# Changes to a minibinder against an Aureispira S24/S26 family peptidase

The target is an S24/S26 family peptidase from Aureispira, possibly a single domain of it.

Target sequence: MNNLAFYIQGNSMAPTISNGDMVICRELEPFESIEENELYAIITTSGIVMVKRIQKVRRNGNSQIIQLKLADDNQPEKSAFKIPTCNIRTLLKVEEKLTATA

Starting binder: MSDFSEKLFDSNGNQLEKIKAKNIDGKDYWIFYDPKTKRFLVLIRDKGKYKLESVTKKELSKIKNPEARKIVEEYVKKL

This is the structural model for those sequences.
């Protein structure tokens, strides 16, 4: 299990996470549950990195997670979109936010 | 107790340049450089708690942690 850090550029997750913040994230274990309304870093199969709030977890009839509804904290209703889990390479839970000190 | 990976990415997926990773007296130090902002990012873990400092090349004296300041200053002098 590895922690990754992401240096945040932009304000999509404002006011929760601001431009110039760093987030320390923990890669989920394969059987670990996803917590709705929590912050996650997502690395897509195409290599796109994003930090979002998972608003909703959708499961199939076998309780497998097949889709996530993701949103920006600065515009949680307008920004919301769905991503199939087959397009996610890595999912990491945001464990800590760091704001640089002077 | 899990260790921090030595990898840091910006929010666009670009891996930042790692300058140095050290453990000194039980504290972990990671120094990265972000070419987009031209800032040195100093991440320090002490007893499970993280602190982040961010400075430009002209602001090295503002690094509060003296061990981290020494590391960045030595790196800049080699340029």
């Amino acid at each position: 299990m590895n922690n990754l850090a992401f240096y945040i550029q932009g304000n999509s997750m404002a006011p929760t996470i601001s431009n110039g913040d760093m987030v320390i994230c923990r890669e989920l274990e394969p059987f670990e549950s996803i917590e709705e309304n929590e912050l996650y870093a997502i690395i897509t199969t195409s290599g796109i990195v994003m930090v979002k709030r998972i608003q909703k977890v959708r499961r199939n009839g076998n309780s497998q997670i097949i889709q996530l509804k993701l949103a920006d904290d600065n515009q949680p209703e307008k920004s919301a979109f769905k991503i199939p889990t087959c397009n996610i390479r890595t999912l990491l839970k945001v464990e800590e936010k760091l704001t640089a000190t002077a | 107790m899990s260790d921090f990976s030595e990898k840091l990415f910006d929010s666009n997926g670009n891996q930042l340049e790692k300058i140095k990773a050290k453990n000194i007296d039980g504290k972990d130090y990671w120094i990265f450089y972000d070419p987009k902002t031209k800032r040195f990012l100093v991440l320090i873990r002490d007893k499970g708690k993280y602190k982040l400092e961010s400075v430009t090349k002209k602001e090295l004296s503002k690094i509060k942690n003296p061990e981290a300041r020494k590391i960045v200053e030595e790196y800049v002098k080699k340029l």

All structures and binding effects described here are computed predictions, not measurements.

## Design 1: Y50A and E74K

Y50A with E74K is predicted to be neutral. Y50, on the binder's fourth strand, lies against target I24, E96 and L98, and alanine reaches only L98. Binder F4 now meets target I24 and binder R45 forms a salt bridge with target E96, which may offset the lost ring. Position 74, on the helix, has no stable target contact in either form. The starting binder remains the parent.

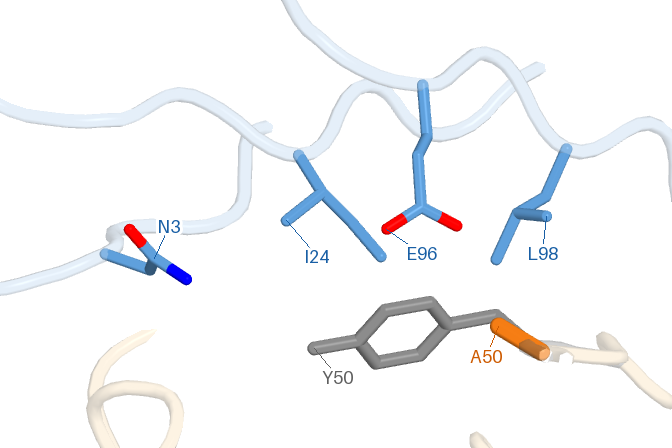
Y50A near target N3, I24, E96 and L98, with the old side chain in gray, the new one in orange and target residues in blue. Each close-up shows one of several predicted models, with close polar atoms joined by dashes; the discussion ignores those that don't recur across predictions.

## Design 2: D10E and L52Q

Together, D10E and L52Q are expected to hurt badly. In the parent, loop residue D10 only grazes the target, while L52, on the fourth strand, rests against target M22, L98 and A100. The variant cannot be placed reliably, so its contacts are unknown. A polar amide plausibly suits that nonpolar patch poorly, though D10E may contribute.

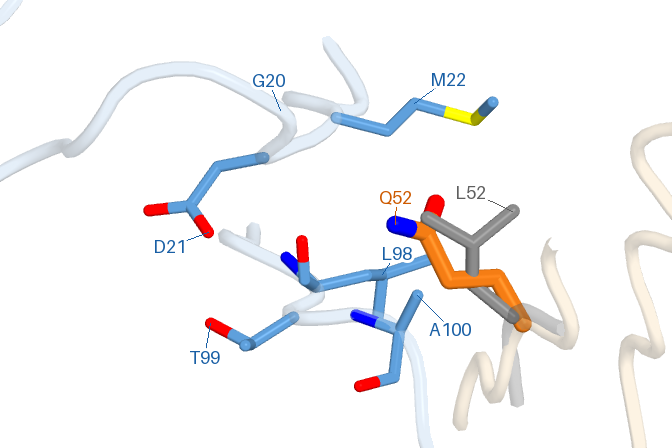
L52Q laid onto the parent's pose, near target M22, L98 and A100.

## Design 3: S5I and L41I

The pair S5I and L41I is predicted to be deleterious. Loop residue S5 makes a backbone hydrogen bond with target N3, and L41, on the third strand, contacts target Y7. Isoleucine branches close to the backbone and could disturb either arrangement, but the modelled complex is too uncertain to say which.

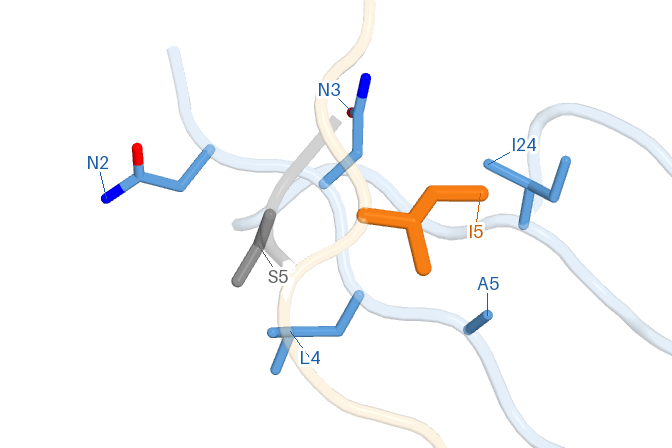
S5I near target N2, N3, L4 and A5.

## Design 4: L16F and S54Y

L16F with S54Y is predicted to be strongly deleterious. Loop residue L16 leans on target Y7, while S54, on the fourth strand, brushes target Y7, A100 and T101. Two added rings might crowd the space around target Y7, although there is no dependable binding pose to confirm this.

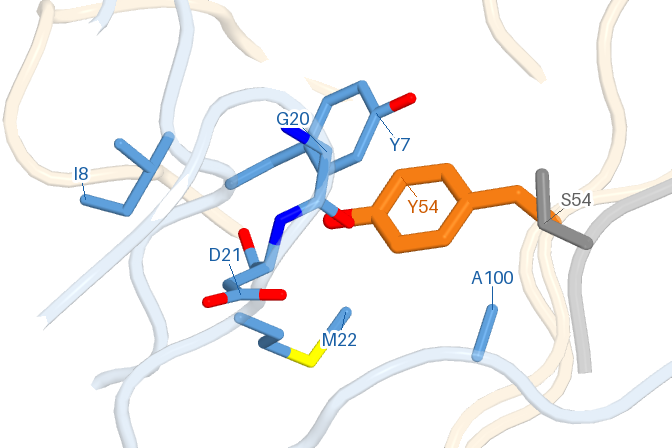
S54Y laid onto the parent's pose, near target Y7 and A100.

## Design 5: D3E and K7Y

D3E and K7Y are expected to make little difference. Both sit in the binder's N-terminal loop. D3 skims target N3, and glutamate extends that faint contact to target M1 and N2. Tyrosine at position 7 is as peripheral as lysine, just reaching target A5. A new hydrogen bond from binder D34 to target Q9 brings no evident benefit, and the parent stays.

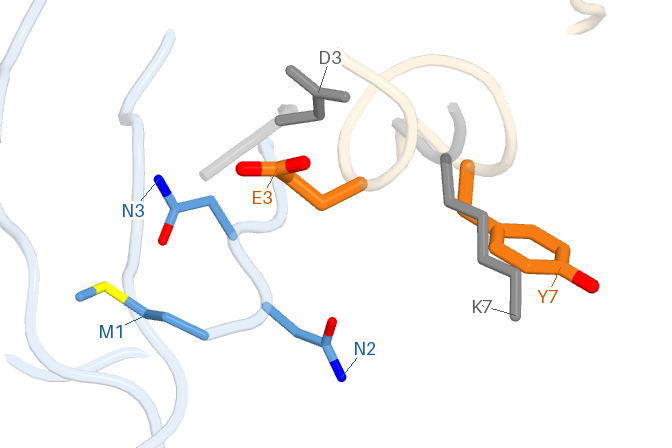
D3E and K7Y with target M1, N2 and N3, the parent laid onto the new pose.

## Design 6: F4L and F9I

The combination of F4L and F9I is predicted to be neutral. In the binder's N-terminal loop, F4 contacts target A5, and leucine also reaches target N3 and L4. Isoleucine at position 9 keeps the contact with target F6 and trades target L4 for V49. It retains the backbone hydrogen bond to target Y7 but loses the one to A5. These nonpolar swaps seem to rearrange contacts without net gain, and neither is kept here.

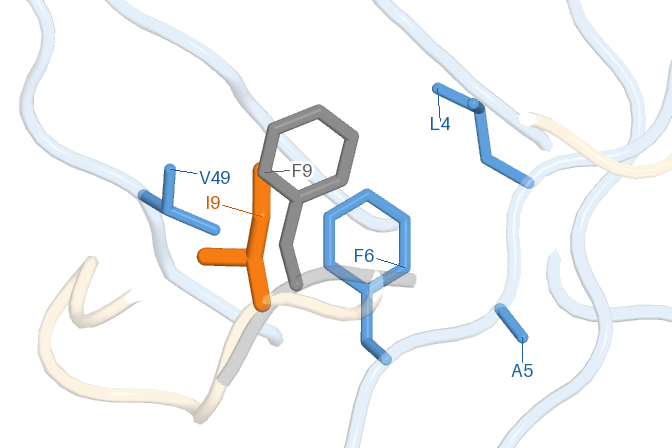
F9I near target L4, A5, F6 and V49.

## Design 7: L43Y and L52Q

L43Y with L52Q is expected to hurt. L43, on the third strand, shares target M22 with binder L52, so both changes bring polar groups to the same nonpolar surface. The variant's position on the target is unresolved. Glutamine at 52 has now appeared in two unfavorable designs, which casts suspicion on it without clearing tyrosine.

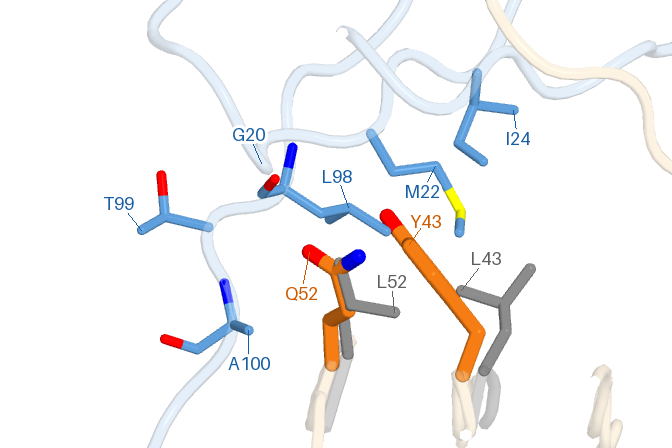
L52Q and L43Y laid onto the parent's pose, near target M22, I24, L98 and A100.

## Design 8: F9I and L52F

F9I with L52F is predicted to be beneficial. I9 contacts target F6 and V49, as in design 6. Phenylalanine at 52 keeps leucine's contacts with target M22, L98 and A100, extends to Y7, D21 and T99, and adds to the backbone hydrogen bonding with T101. Neighboring binder E53 now meets target A102.

The flat ring appears to cover this patch more fully. Since F9I was part of a neutral pair earlier, L52F is the likelier source of the gain, though it is not tested alone. This design becomes the parent.

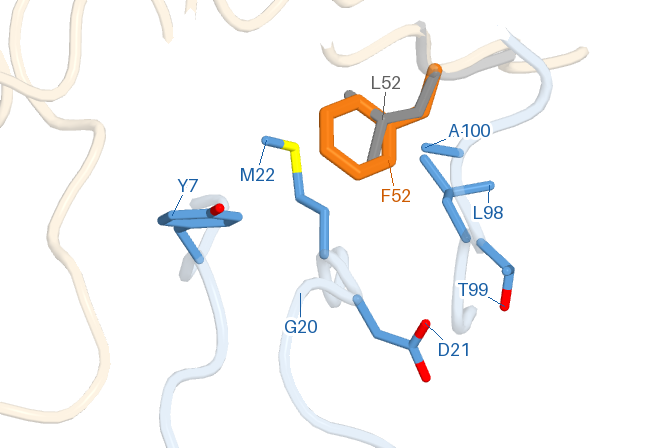
L52F near target Y7, D21, M22, L98, T99 and A100.

## Design 9: Y50F and F52L

Y50F and F52L together are predicted to be deleterious. Phenylalanine at 50 keeps the contacts with target I24 and L98 and adds E96. Leucine at 52 gives up target Y7, D21 and T99, and binder E53 loses target A102. This reversal supports the value of the ring at 52, although removing the Y50 hydroxyl could also matter.

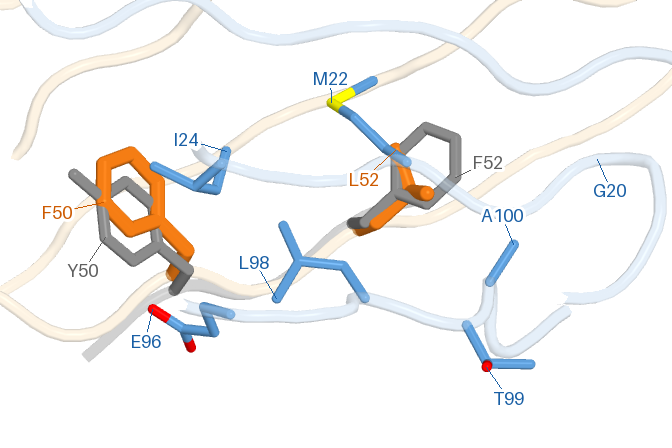
F52L and Y50F near target M22, I24, E96, L98 and A100.

## Design 10: L43F and Y50V

A large loss is predicted for L43F with Y50V. In the parent, L43 touches target M22 and I24, and Y50 covers target I24 and L98. No trustworthy pose emerges for the variant. Alanine at 50 was tolerated in an earlier background, so crowding by a ring at 43 is a reasonable guess, but valine's branched shape may also fit poorly.

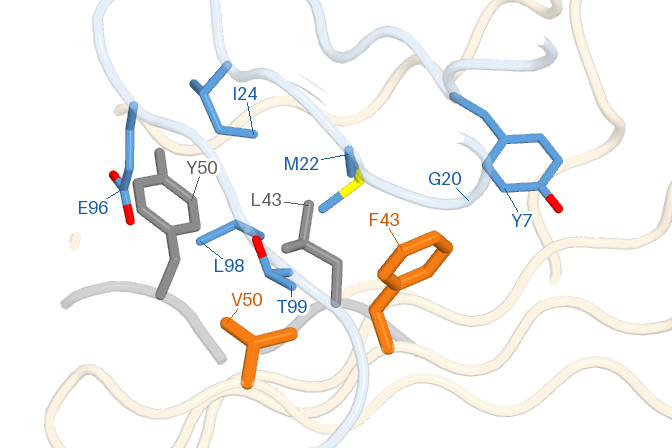
L43F and Y50V near target M22, I24 and L98.

## Design 11: L41G and F52N

L41G with F52N is expected to hurt severely, and the binder's placement becomes uncertain. Glycine removes the side chain that meets target Y7 and may loosen the third strand. Asparagine puts a small polar group where the ring covered target M22, L98 and A100. Either loss of nonpolar surface could account for the result.

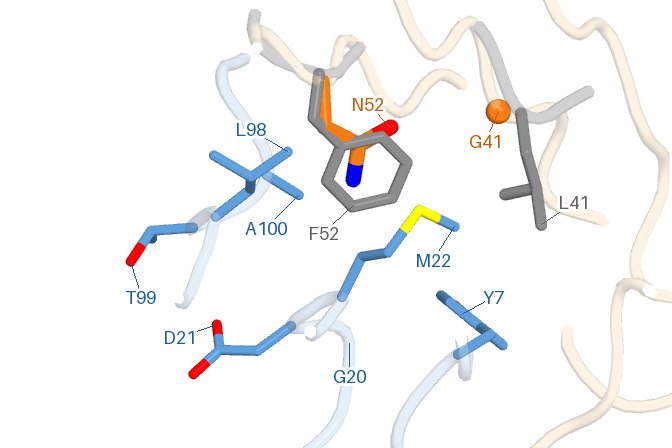
F52N and L41G near target Y7, M22, L98 and A100.

## Design 12: K20E and V76A

K20E and V76A are expected to help. Position 20 is on the first strand and position 76 on the helix, and neither engages the target consistently before or after. Binder L16 and F52 even lose contact with target Y7, so the contacts do not explain the gain. Both changes carry forward in the new parent.

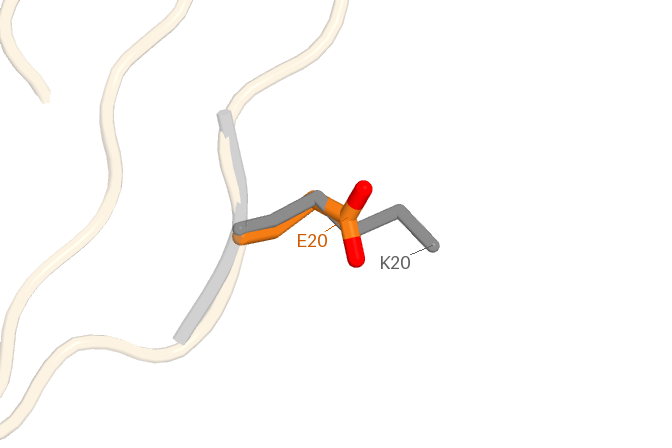
K20E, with no target residue close enough to be drawn.

## Design 13: T37L and F52W

T37L with F52W is predicted to be highly deleterious. Loop residue T37 makes only glancing contact with target Y7 and Q9, whereas F52 is closely engaged with target D21, M22 and L98 through A100. Tryptophan may be too large for that site. With no reliable model of the complex, a cost from T37L cannot be excluded.

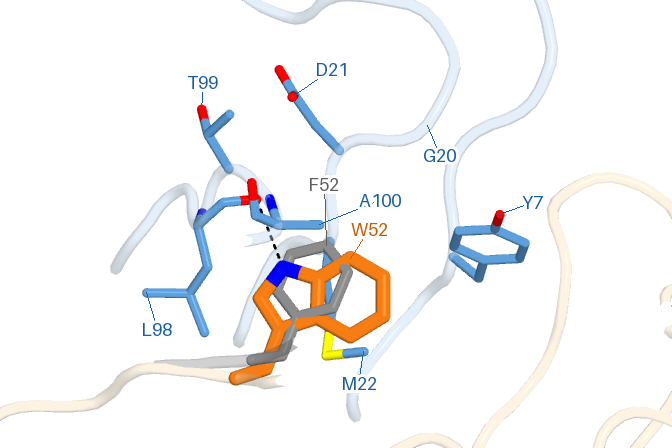
F52W near target D21, M22, L98, T99 and A100.

## Design 14: L41F and K62F

Changing both L41 and K62 to phenylalanine is expected to hurt greatly. Position 41 still meets target Y7, and loop position 62 remains at the fringe of target A102. Elsewhere, binder S11 loses its hydrogen bonds to the backbone of target Y7 and Q9, though it now rests against Q9, and binder F4 leaves target A5. The bulkier residue at 41 may displace the N-terminal loop from the target's strand.

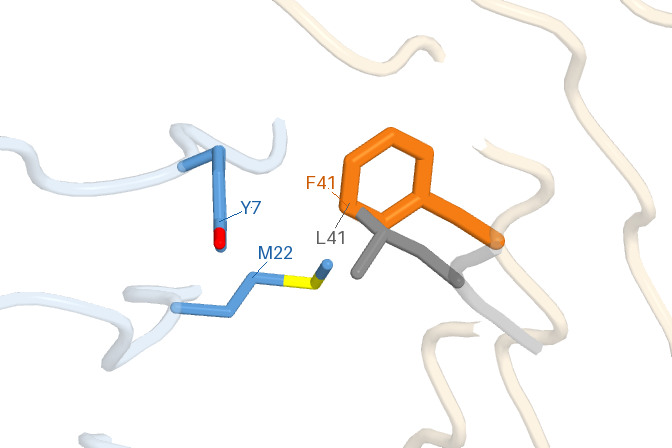
L41F near target Y7 and M22.

## Design 15: E6D and L8M

E6D with L8M is predicted to be strongly beneficial. Both lie in the N-terminal loop, where position 6 has no lasting target contact as either acid. Methionine at 8 keeps leucine's contacts with target A5 and M22 but drops F6. Binder D3 gains hydrogen bonds with target N3, including one between backbones.

Flexible methionine or the shorter aspartate may let the loop settle along the target's N-terminal strand, but their effects cannot be separated. This design becomes the parent.

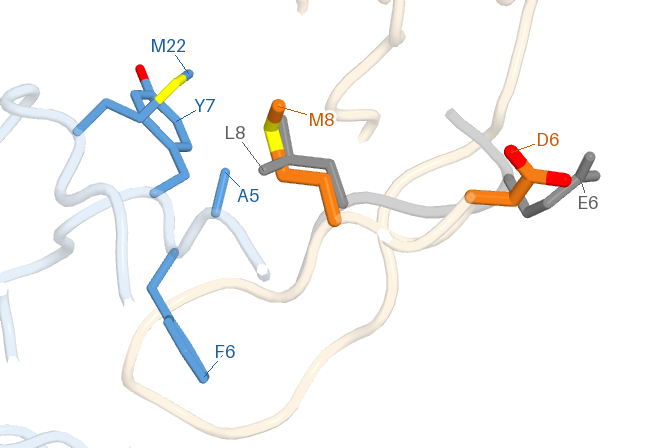
L8M and E6D near target A5, F6, Y7 and M22.

## Design 16: N12K and S54Q

N12K and S54Q are predicted to be markedly deleterious as a pair. Loop residue N12 lightly touches target Q9 and V49, and S54 is similarly marginal at target Y7, A100 and A102. These slight contacts do not explain the loss, and the variant has no well-defined pose. Both replacements tried at 54 are larger than serine, so space there may be limited.

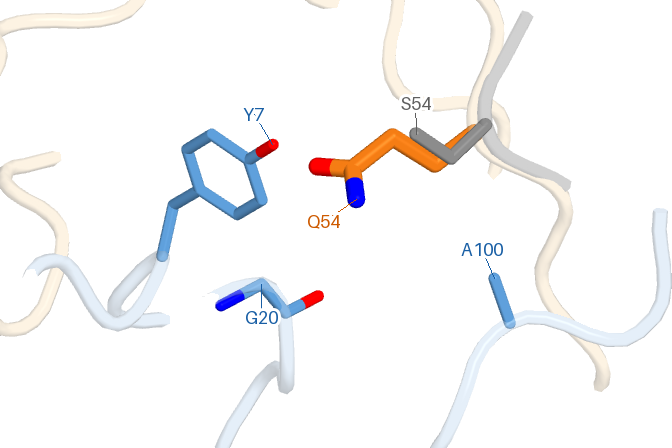
S54Q laid onto the parent's pose, near target Y7, G20 and A100.

## Design 17: K7L and L43V

K7L with L43V is expected to hurt substantially. Position 7 stays peripheral, near target L4. The shorter valine at 43 holds target M22 but no longer reaches I24. Binder D3 loses much of its hydrogen bonding with target N3, and binder D10 loses target Y7, although F52 regains it. Together with the tyrosine and phenylalanine variants, this suggests that leucine's size and shape suit position 43.

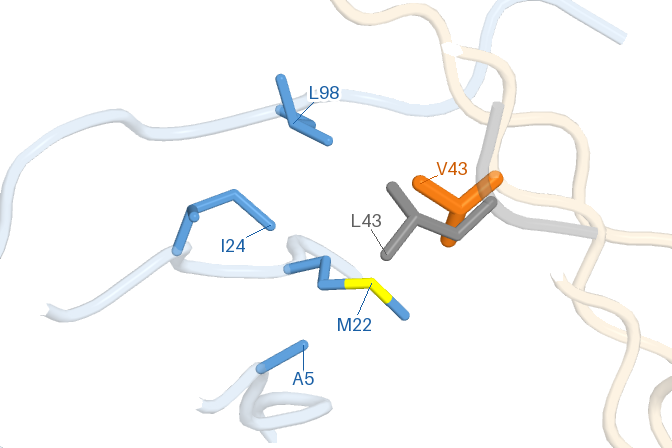
L43V near target A5, M22, I24 and L98.

## Design 18: S11F and F52M

S11F with F52M is predicted to be strongly deleterious. S11 hydrogen-bonds to the backbone of target Y7 and Q9 and touches I8, and phenylalanine exchanges all of this for contact with target M50. Methionine at 52 keeps target M22, L98, A100 and T101 but loses D21 and T99. Binder D3 also loses its bonds to target N3. Both the loop and the fourth strand appear less well anchored, so the parent is retained.

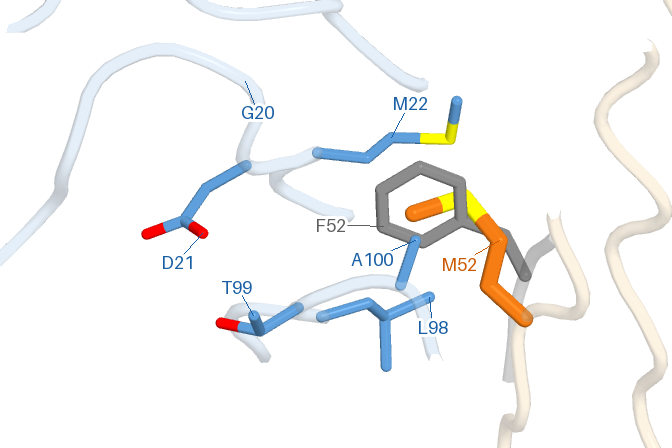
F52M near target D21, M22, L98, T99 and A100.

## The best design and what the target favors

Design 15 is the best overall and is predicted to be a large improvement on the start. It carries E6D, L8M, F9I, K20E, L52F and V76A.

Final binder: MSDFSDKMIDSNGNQLEKIEAKNIDGKDYWIFYDPKTKRFLVLIRDKGKYKFESVTKKELSKIKNPEARKIVEEYAKKL

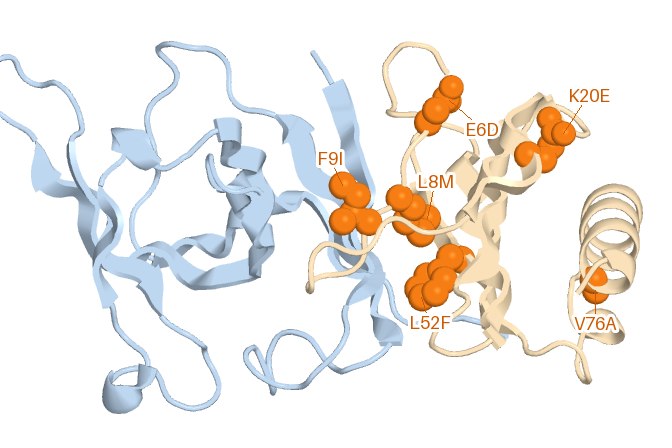
The final complex, with the target in pale blue, the binder in pale orange and side chains that differ from the start as orange spheres.

The predictions favor a binder that follows the target's N-terminal strand through backbone hydrogen bonds. Binder D3 and S5 bond with target N3, I9 and S11 with target Y7, and S11 also with target Q9. Small polar residues appear to suit positions 5 and 11. Nonpolar side chains fill in alongside: binder F4 against target A5 and I24, M8 against target A5 and M22, and I9 against target F6.

The other anchor is the surface around target M22, L98 and A100. Phenylalanine is the favored residue at binder position 52, where it covers that patch while its backbone bonds with target T101. Leucine is favored at 41 and 43, against target Y7, M22 and I24, and at 16, beside target Y7. Binder Y50 covers target I24 and L98 but seems more replaceable.

The predictions argue against polar residues or tryptophan at 52, and designs with leucine or methionine there also trail phenylalanine. They likewise disfavor larger, smaller or β-branched residues at 41 and 43, and added bulk at 11 or 54. Every change was tested in a pair, so these preferences are inferences, firmest where several designs agree.